# Fitting a minibinder to the surface of HmoA

How does a small protein grip a surface that is oily in one place and charged just next door? Nonpolar side chains reward close contact that excludes water, while charged ones need water or a partner. This site on the heme-degrading monooxygenase HmoA, from Streptomycetaceae, presents both. All structures and binding effects here are computational predictions, with no experimental measurements behind them.

Target sequence: MVLEIAAMEIRAGAEDEFTAAYAEVRRSVLTHPGVHEIRLVRGVESTSRFMLLVEWEDVSTHEKFRQSEQFQTWRWTLAPYLAAPSQGEHYRDV

Starting binder: GKEFKKLFKEFKKDFKKLKKKKKGNYDEKDMRALFSRYFDKNRDLELAYYNLLRATSSSAKKSYLDSIKDKDERKILELMVKIQKEVKKQ

A model of the two together, with the target as the first chain:
């Protein structure tokens, strides 16, 4: 198990549209083999800053997902809302 | 700079391969797969591409492109917009 963590800075004023778009595509990601959990959390202090948390079976499963139609739908639905580049990294429990 | 010069060269090659493989009949799915490979190589391209598409007029698009310092980055983005327009006409 690895946890992907990605900061997503959203254009000011687009946050509600972004969360609605996320809700539309999250289910599809959860059905991909080896996705165990997906969460999107919103900053309390910085209300345009979100953190995406995805629990993957392993890094190679995430890389396989990035080659799927589900990933293309995810990227092209959500990336238009970004105010800054976003890149995830993978973490393990200590 | 040198990174974007290499990326532009590679992007042109990959687009030519795509056109040949599809006999000019590439679609939005093909475009998204192509662009996603280059967005993965440089996430500033992804952000710039969406900012460029969001610009609602030719003058706003030109103004945004002029603000990008790297000439090769501008060339990639210009070609991406051309490809997107061709796909939308289909």
């Amino acid at each position: 198990m690895v946890l992907e963590i990605a900061a997503m800075e959203i254009r000011a004023g687009a946050e509600d549209e972004f969360t609605a778009a996320y809700a539309e595509v999250r289910r599809s990601v959860l059905t991909h083999p080896g996705v165990h959990e997906i969460r999107l959390v919103r900053g309390v202090e910085s209300t345009s800053r979100f953190m995406l948390l995805v629990e993957w079976e392993d890094v190679s499963t995430h890389e396989k997902f990035r080659q799927s139609e589900q990933f293309q739908t995810w990227r092209w639905t959500l990336a238009p809302y970004l105010a800054a580049p976003s890149q995830g990294e993978h973490y393990r429990d200590v | 700079g040198k990174e974007f010069k290499k990326l532009f060269k590679e992007f042109k090659k990959d687009f030519k391969k795509l056109k040949k493989k599809k006999k000019g009949n590439y679609d939005e799915k093909d475009m998204r797969a192509l662009f996603s490979r280059y967005f993965d190589k440089n996430r500033d391209l992804e952000l710039a591409y969406y900012n460029l598409l969001r610009a609602t007029s030719s003058s706003a698009k030109k103004s945004y492109l002029d603000s990008i310092k790297d000439k090769d980055e501008r060339k990639i983005l210009e070609l991406m917009v051309k490809i997107q327009k061709e796909v939308k006409k289909q």

The site comprises the target's R11 and residues between R66 and Q87. The binder, 90 residues long, faces it with its second and third helices, and every binder residue discussed lies between 29 and 55. Each variant is compared with the reference, the best design so far.

## 1. What do R32K, Y50P and R54N do?

R32, in helix 2, rests on the target's W76. In helix 3, Y50 covers W76, A79 and P80, while R54 meets R11 and hydrogen-bonds to P80's backbone. The variant underperforms in silico. K32 still reaches W76, but binder M31 loses it, N54 merely grazes P80, and P50 retains only P80. Proline probably costs both contact area and helix stability.

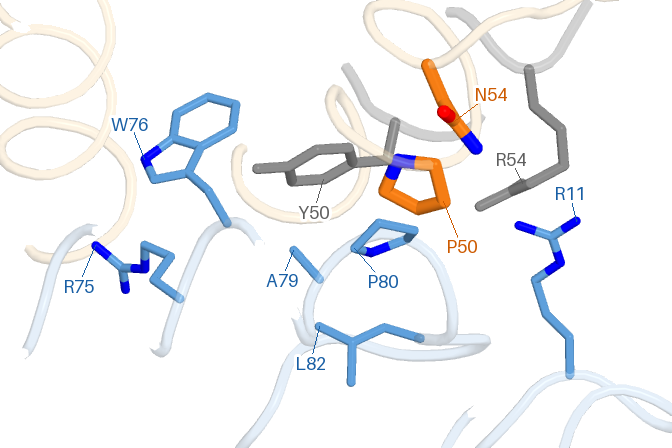
Y50P and R54N near target R11, W76 and P80, with old side chains gray, new ones orange and target residues blue. Dashes in these pictures mark polar contacts in a single prediction; the discussion ignores those that don't recur across predictions.

## 2. How does R32K fare with R43S and A55M?

R32 touches the target's W76, and A55 sits in a loop without steady contact. R43, in helix 3, hydrogen-bonds to S86's backbone near the like charges of R66 and R75. The result is a predicted loss. K32 keeps W76, M31 again loses it, and M55 finds no partner. S43 touches P85 but gives up the hydrogen bond, which may outweigh any relief from repulsion.

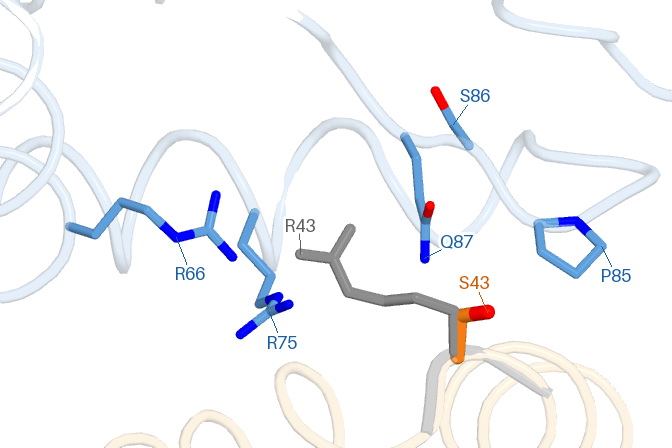
R43S beside target R66, R75, P85 and S86.

## 3. What happens with R32W, F35L and F39L?

All three original helix 2 side chains lie against the target's W76. Replacing them is computed to be strongly unfavorable. The variant has no reliable placement, so its contacts are unknown. Leucines may cover the tryptophan less well than flat rings do.

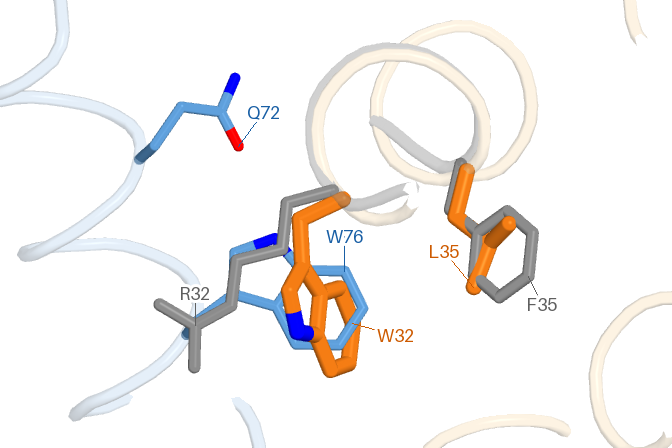
R32W and F35L, overlaid on the reference pose, near target Q72 and W76.

## 4. What about L47F, Y49F and Y50F?

In helix 3, L47 lies along the target's loop from L82 to P85, Y49 touches W76, and Y50 spans W76, A79 and P80. This variant outperforms in silico and becomes the reference.

The phenylalanines keep those partners, and F50 adds R75. Elsewhere, R32 gains Q72 and R43 gains Q87, while S36 loses some contacts and R54 its hydrogen bond. A larger ring at 47 and fewer hydroxyls plausibly suit this nonpolar patch, though no single change can take the credit.

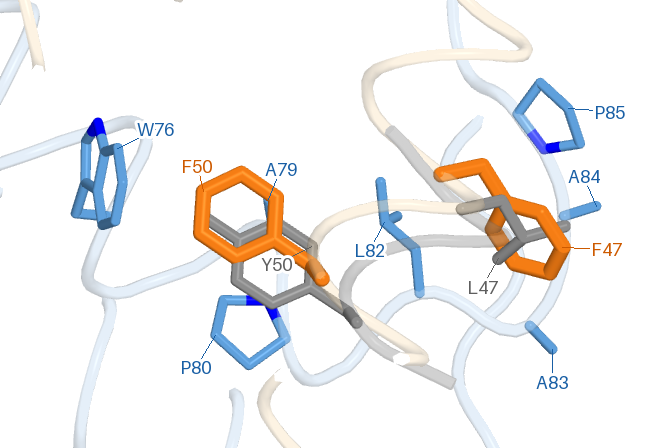
L47F and Y50F against target W76, A79, P80 and L82 to P85.

## 5. Where do M31V and R32L lead?

M31 only brushes the target's W76, while R32 lies against both Q72 and W76. A large predicted loss follows. V31 makes no steady contact, and L32 keeps only W76. Arginine's reach may matter, and valine is also a poorer helix former than methionine.

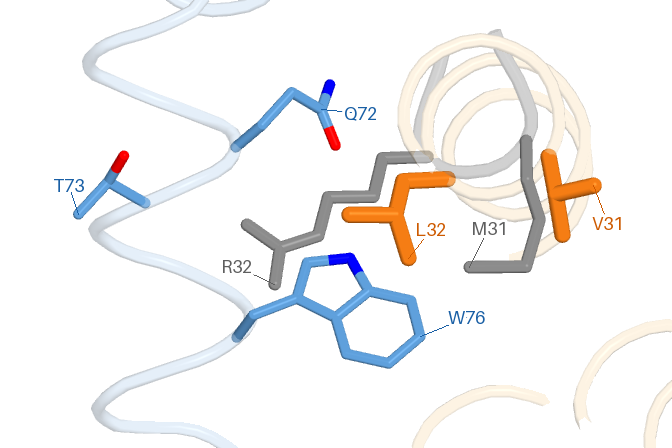
M31V and R32L near target Q72, T73 and W76.

## 6. How do D40Y, F47Y and R54D compare?

D40, in helix 2, forms salt bridges with the target's R66 and R75. F47 covers the L82 to P85 loop, and R54 adjoins R11. The variant underperforms badly in silico, with no dependable pose. Removing the acid that serves both arginines is a plausible cause, as is pushing a hydroxyl toward the nonpolar loop.

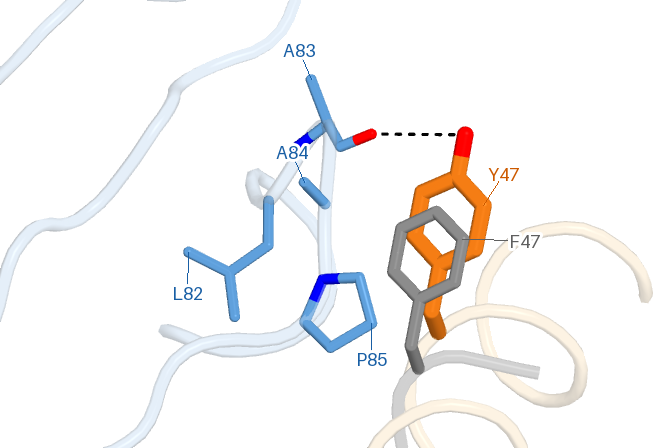
F47Y beside target L82, A83, A84 and P85.

## 7. What comes of R43Y, E46D and R54M?

R43 bonds to the target's S86 backbone and touches Q87, E46 in helix 3 pairs with R75, and R54 meets R11. The combination is computed to be highly unfavorable. D46 preserves the salt bridge and M54 touches P80, but Y43 keeps only Q87. R32 also loses Q72, and S36 its backbone hydrogen bond to R75. These losses may outweigh the removal of like charges.

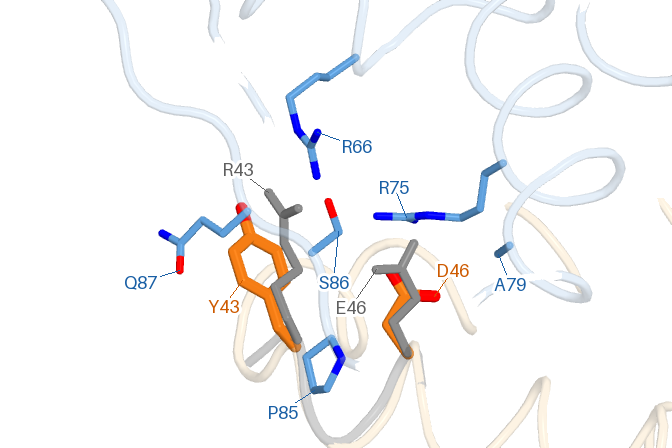
R43Y and E46D near target R66, R75, S86 and Q87.

## 8. What is the effect of F39Q, R43F and F50G?

F39 contacts the target's R75 and W76, R43 holds S86 and Q87, and F50 spans R75, W76, A79 and P80. The predicted loss is large. Q39 retains R75, F43 retains Q87, and G50 scarcely reaches A79 and P80, although binder L53 now meets P80. The missing ring at 50 and hydrogen bond at 43 are likely costs.

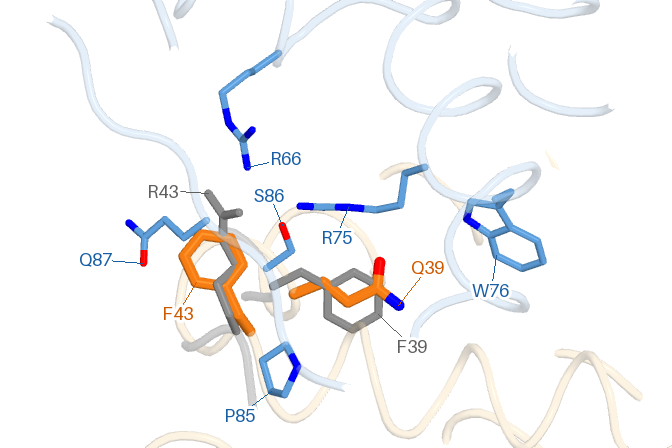
F39Q and R43F near target R75, W76, S86 and Q87.

## 9. What follows from R32D, D40E and F50L?

R32 lies on the target's Q72 and W76, D40 bridges R66 and R75, and F50 covers W76 and its neighbors. This set heavily underperforms in silico, and its placement is uncertain. Even the conservative changes alter reach or shape, and a short acid at 32 seems a poor partner for tryptophan.

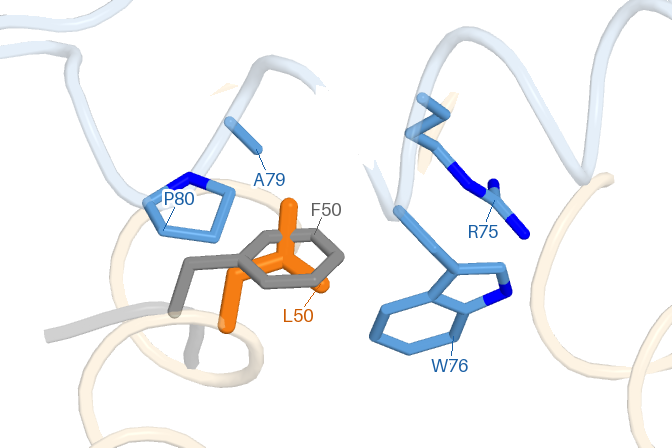
F50L beside target R75, W76, A79 and P80.

## 10. How does the binder take R32Y, R43M and E46Y?

These replace charged residues: R32 on the target's Q72 and W76, R43 at S86 and Q87, and E46 opposite R75. The outcome is a steep predicted loss, without a trustworthy pose. Neither tyrosine nor methionine can form a salt bridge, and losing the one to R75 may contribute.

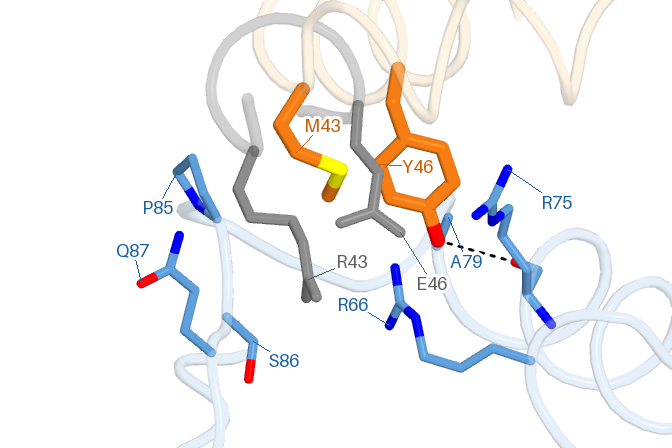
R43M and E46Y near target R66, R75 and S86.

## 11. What do F35Y, D40N and F50A bring?

F35 and F50 both touch the target's W76, and D40 pairs with R66 and R75. Together, the changes are computed to be very unfavorable, leaving the binding mode unresolved. Asparagine keeps aspartate's shape without its charge, and alanine removes a ring, so both polar and nonpolar contacts probably suffer.

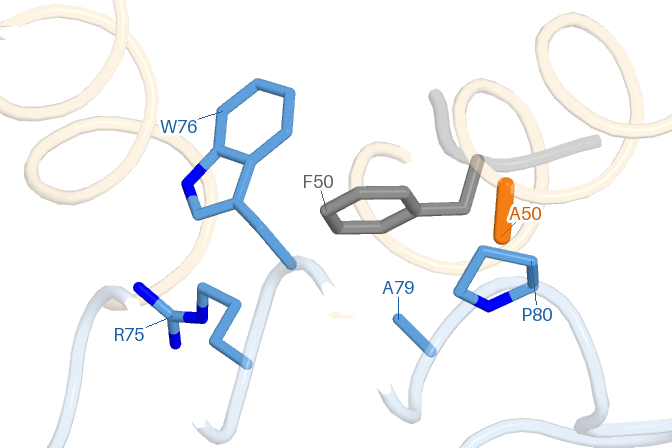
F50A beside target R75, W76, A79 and P80.

## 12. Do A48N and L52A matter?

Both positions are in helix 3, and neither steadily touches the target. The pair yields a predicted gain and is carried forward in the reference. N48 and A52 make no steady contact either, so the interface contacts do not explain the result.

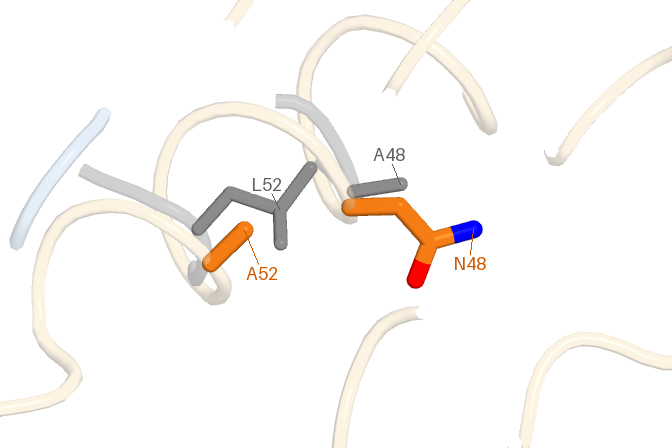
A48N and L52A, with no target residue close enough to be drawn.

## 13. What about K29R, F39E and R43H?

K29, in helix 2, forms a salt bridge with the target's E69. F39 touches R75 and W76, and R43 engages S86 and Q87. In silico, the variant underperforms by a wide margin.

Yet R29 keeps its bridge, E39 adds one to R75, and H43 retains S86 and Q87. The trouble may lie at W76, which loses contact with binder positions 35, 39 and 49. R32 also hydrogen-bonds to Q72 but approaches the like charge of R75.

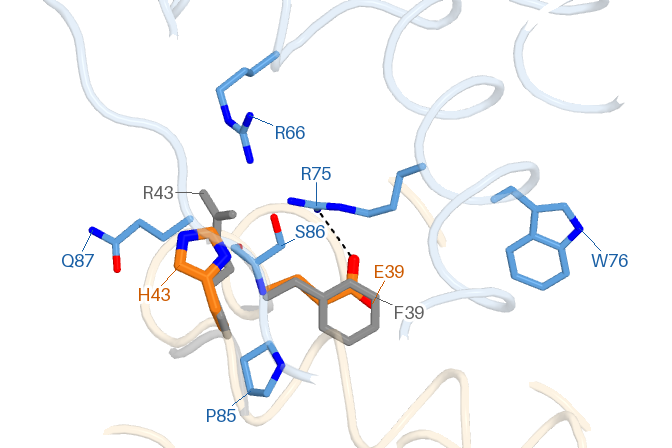
F39E and R43H near target R75, W76, S86 and Q87.

## 14. How do F39Q, F49Y and R54N play out?

F39 rests on the target's R75 and W76, F49 on W76, and R54 against the positive R11. The combination is computed to be favorable and becomes the reference.

Q39 keeps R75, Y49 keeps W76, and N54 hydrogen-bonds to P80's backbone. Trading repulsion for a hydrogen bond may help. F39Q and R54N each appeared earlier in losing variants that also removed the ring at 50, suggesting that their company matters.

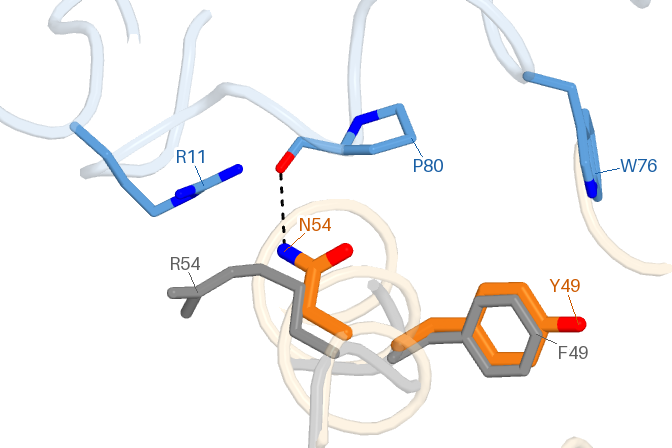
R54N and F49Y near target R11, W76 and P80.

## 15. What happens with R32I and R43Q?

R32 contacts the target's Q72 and W76, while R43 bonds to S86 and touches Q87. The pair brings a large predicted loss. I32 keeps both partners, but Q43 only skims P85 to Q87. Nearby contacts shift: M31 and S36 gain W76, while S36 and F50 loosen their hold on R75. The lost S86 bond may be part of the cost.

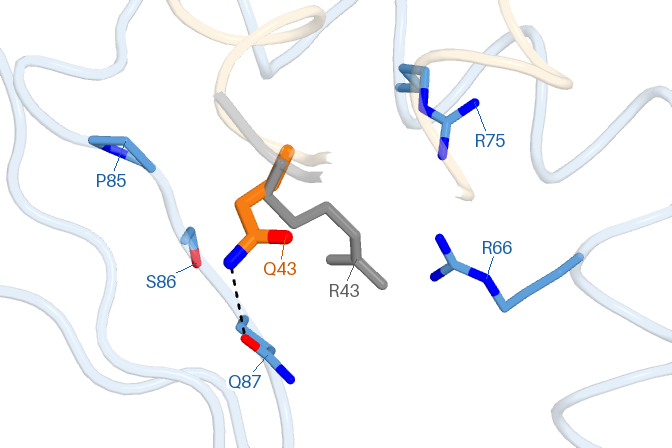
R43Q near target R66, R75 and P85 to Q87.

## 16. Where do K29E, F35Y and F47N lead?

K29 pairs with the target's E69, F35 touches W76, and F47 lines the L82 to P85 loop. The variant is computed to be sharply unfavorable and cannot be placed reliably. Glutamate would be expected to repel E69, and a small polar asparagine would cover the loop poorly.

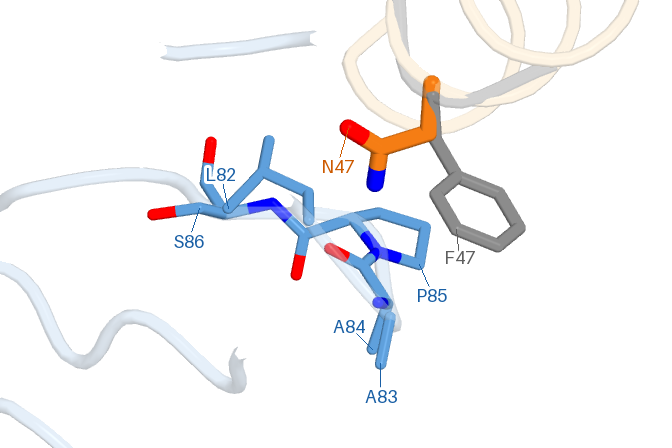
F47N, overlaid on the reference pose, beside target L82 to S86.

## 17. How do R43N, F50A and N51D fare?

R43 holds the target's S86 and Q87, F50 covers R75, W76, A79 and P80, and N51 in helix 3 grazes L82. The variant markedly underperforms in silico, with no credible pose. Shortening both 43 and 50 probably leaves gaps, while D51 adds charge near a nonpolar residue.

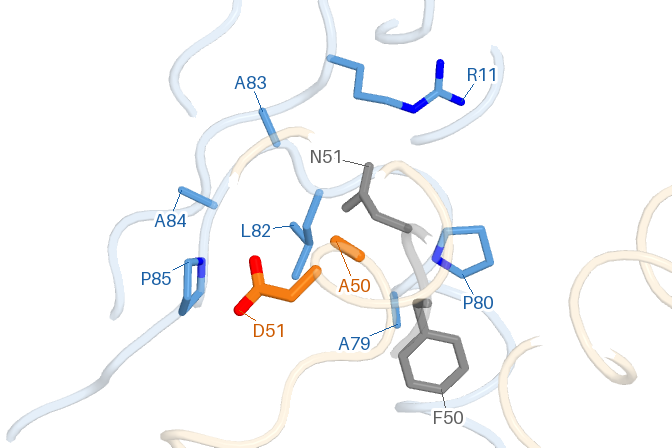
F50A and N51D near target R11, A79, P80 and L82.

## 18. What results from R43G, E46D and F50T?

Along helix 3, R43 meets the target's S86 and Q87, E46 meets R75 and A79, and F50 spans W76 and its neighbors. The predicted loss is severe, and the pose is undetermined. All three replacements are smaller and less inclined to form helices, which could weaken both the contacts and their support.

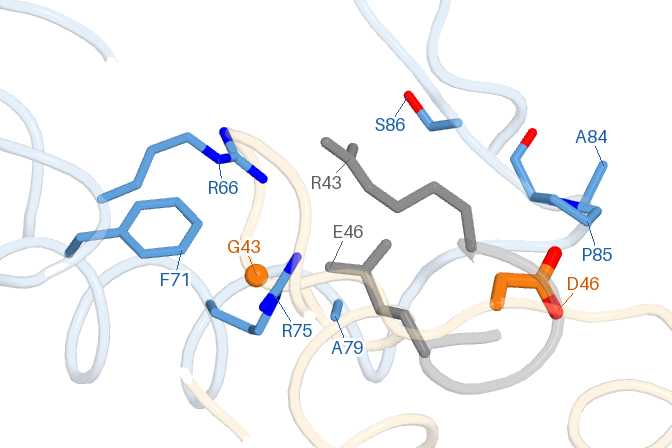
R43G and E46D, overlaid on the reference pose, near target R66, R75, A79 and S86.

## What does this surface ask of a binder?

The best design is variant 14, which carries F39Q, L47F, A48N, Y50F, L52A and R54N, with position 49 back to tyrosine. It far outperforms the start in silico, and its interface is predicted with confidence.

Final binder: GKEFKKLFKEFKKDFKKLKKKKKGNYDEKDMRALFSRYQDKNRDLEFNYFNALNATSSSAKKSYLDSIKDKDERKILELMVKIQKEVKKQ

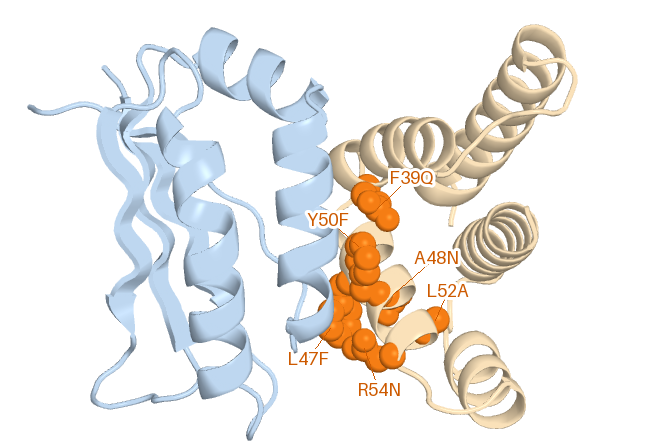
The final complex, with the target pale blue, the binder pale orange and side chains that differ from the start as orange spheres.

The predictions favor an aromatic center. Binder F35, Y49 and F50 gather around the target's W76, with F50 extending over A79 and P80, and F47 covers the L82 to P85 loop. Position 49 accepts either phenylalanine or tyrosine.

Around that center, they favor matched polar partners: acidic D40 for the target's R66 and R75, acidic E46 for R75, and basic K29 for E69. Small S36 hydrogen-bonds to Q72 and R75, Q39 lies against R75, and neutral N54 bonds to P80's backbone. Long arginines suit position 32, over Q72 and W76, and position 43, which reaches S86 and Q87 despite nearby positive charge.

The predictions discourage losing the ring at 47 or 50, uncovering W76, removing the paired charges, or replacing R32 or R43. Because changes always came in groups, these preferences are inferences from recurring patterns, and the contribution of any single residue remains uncertain.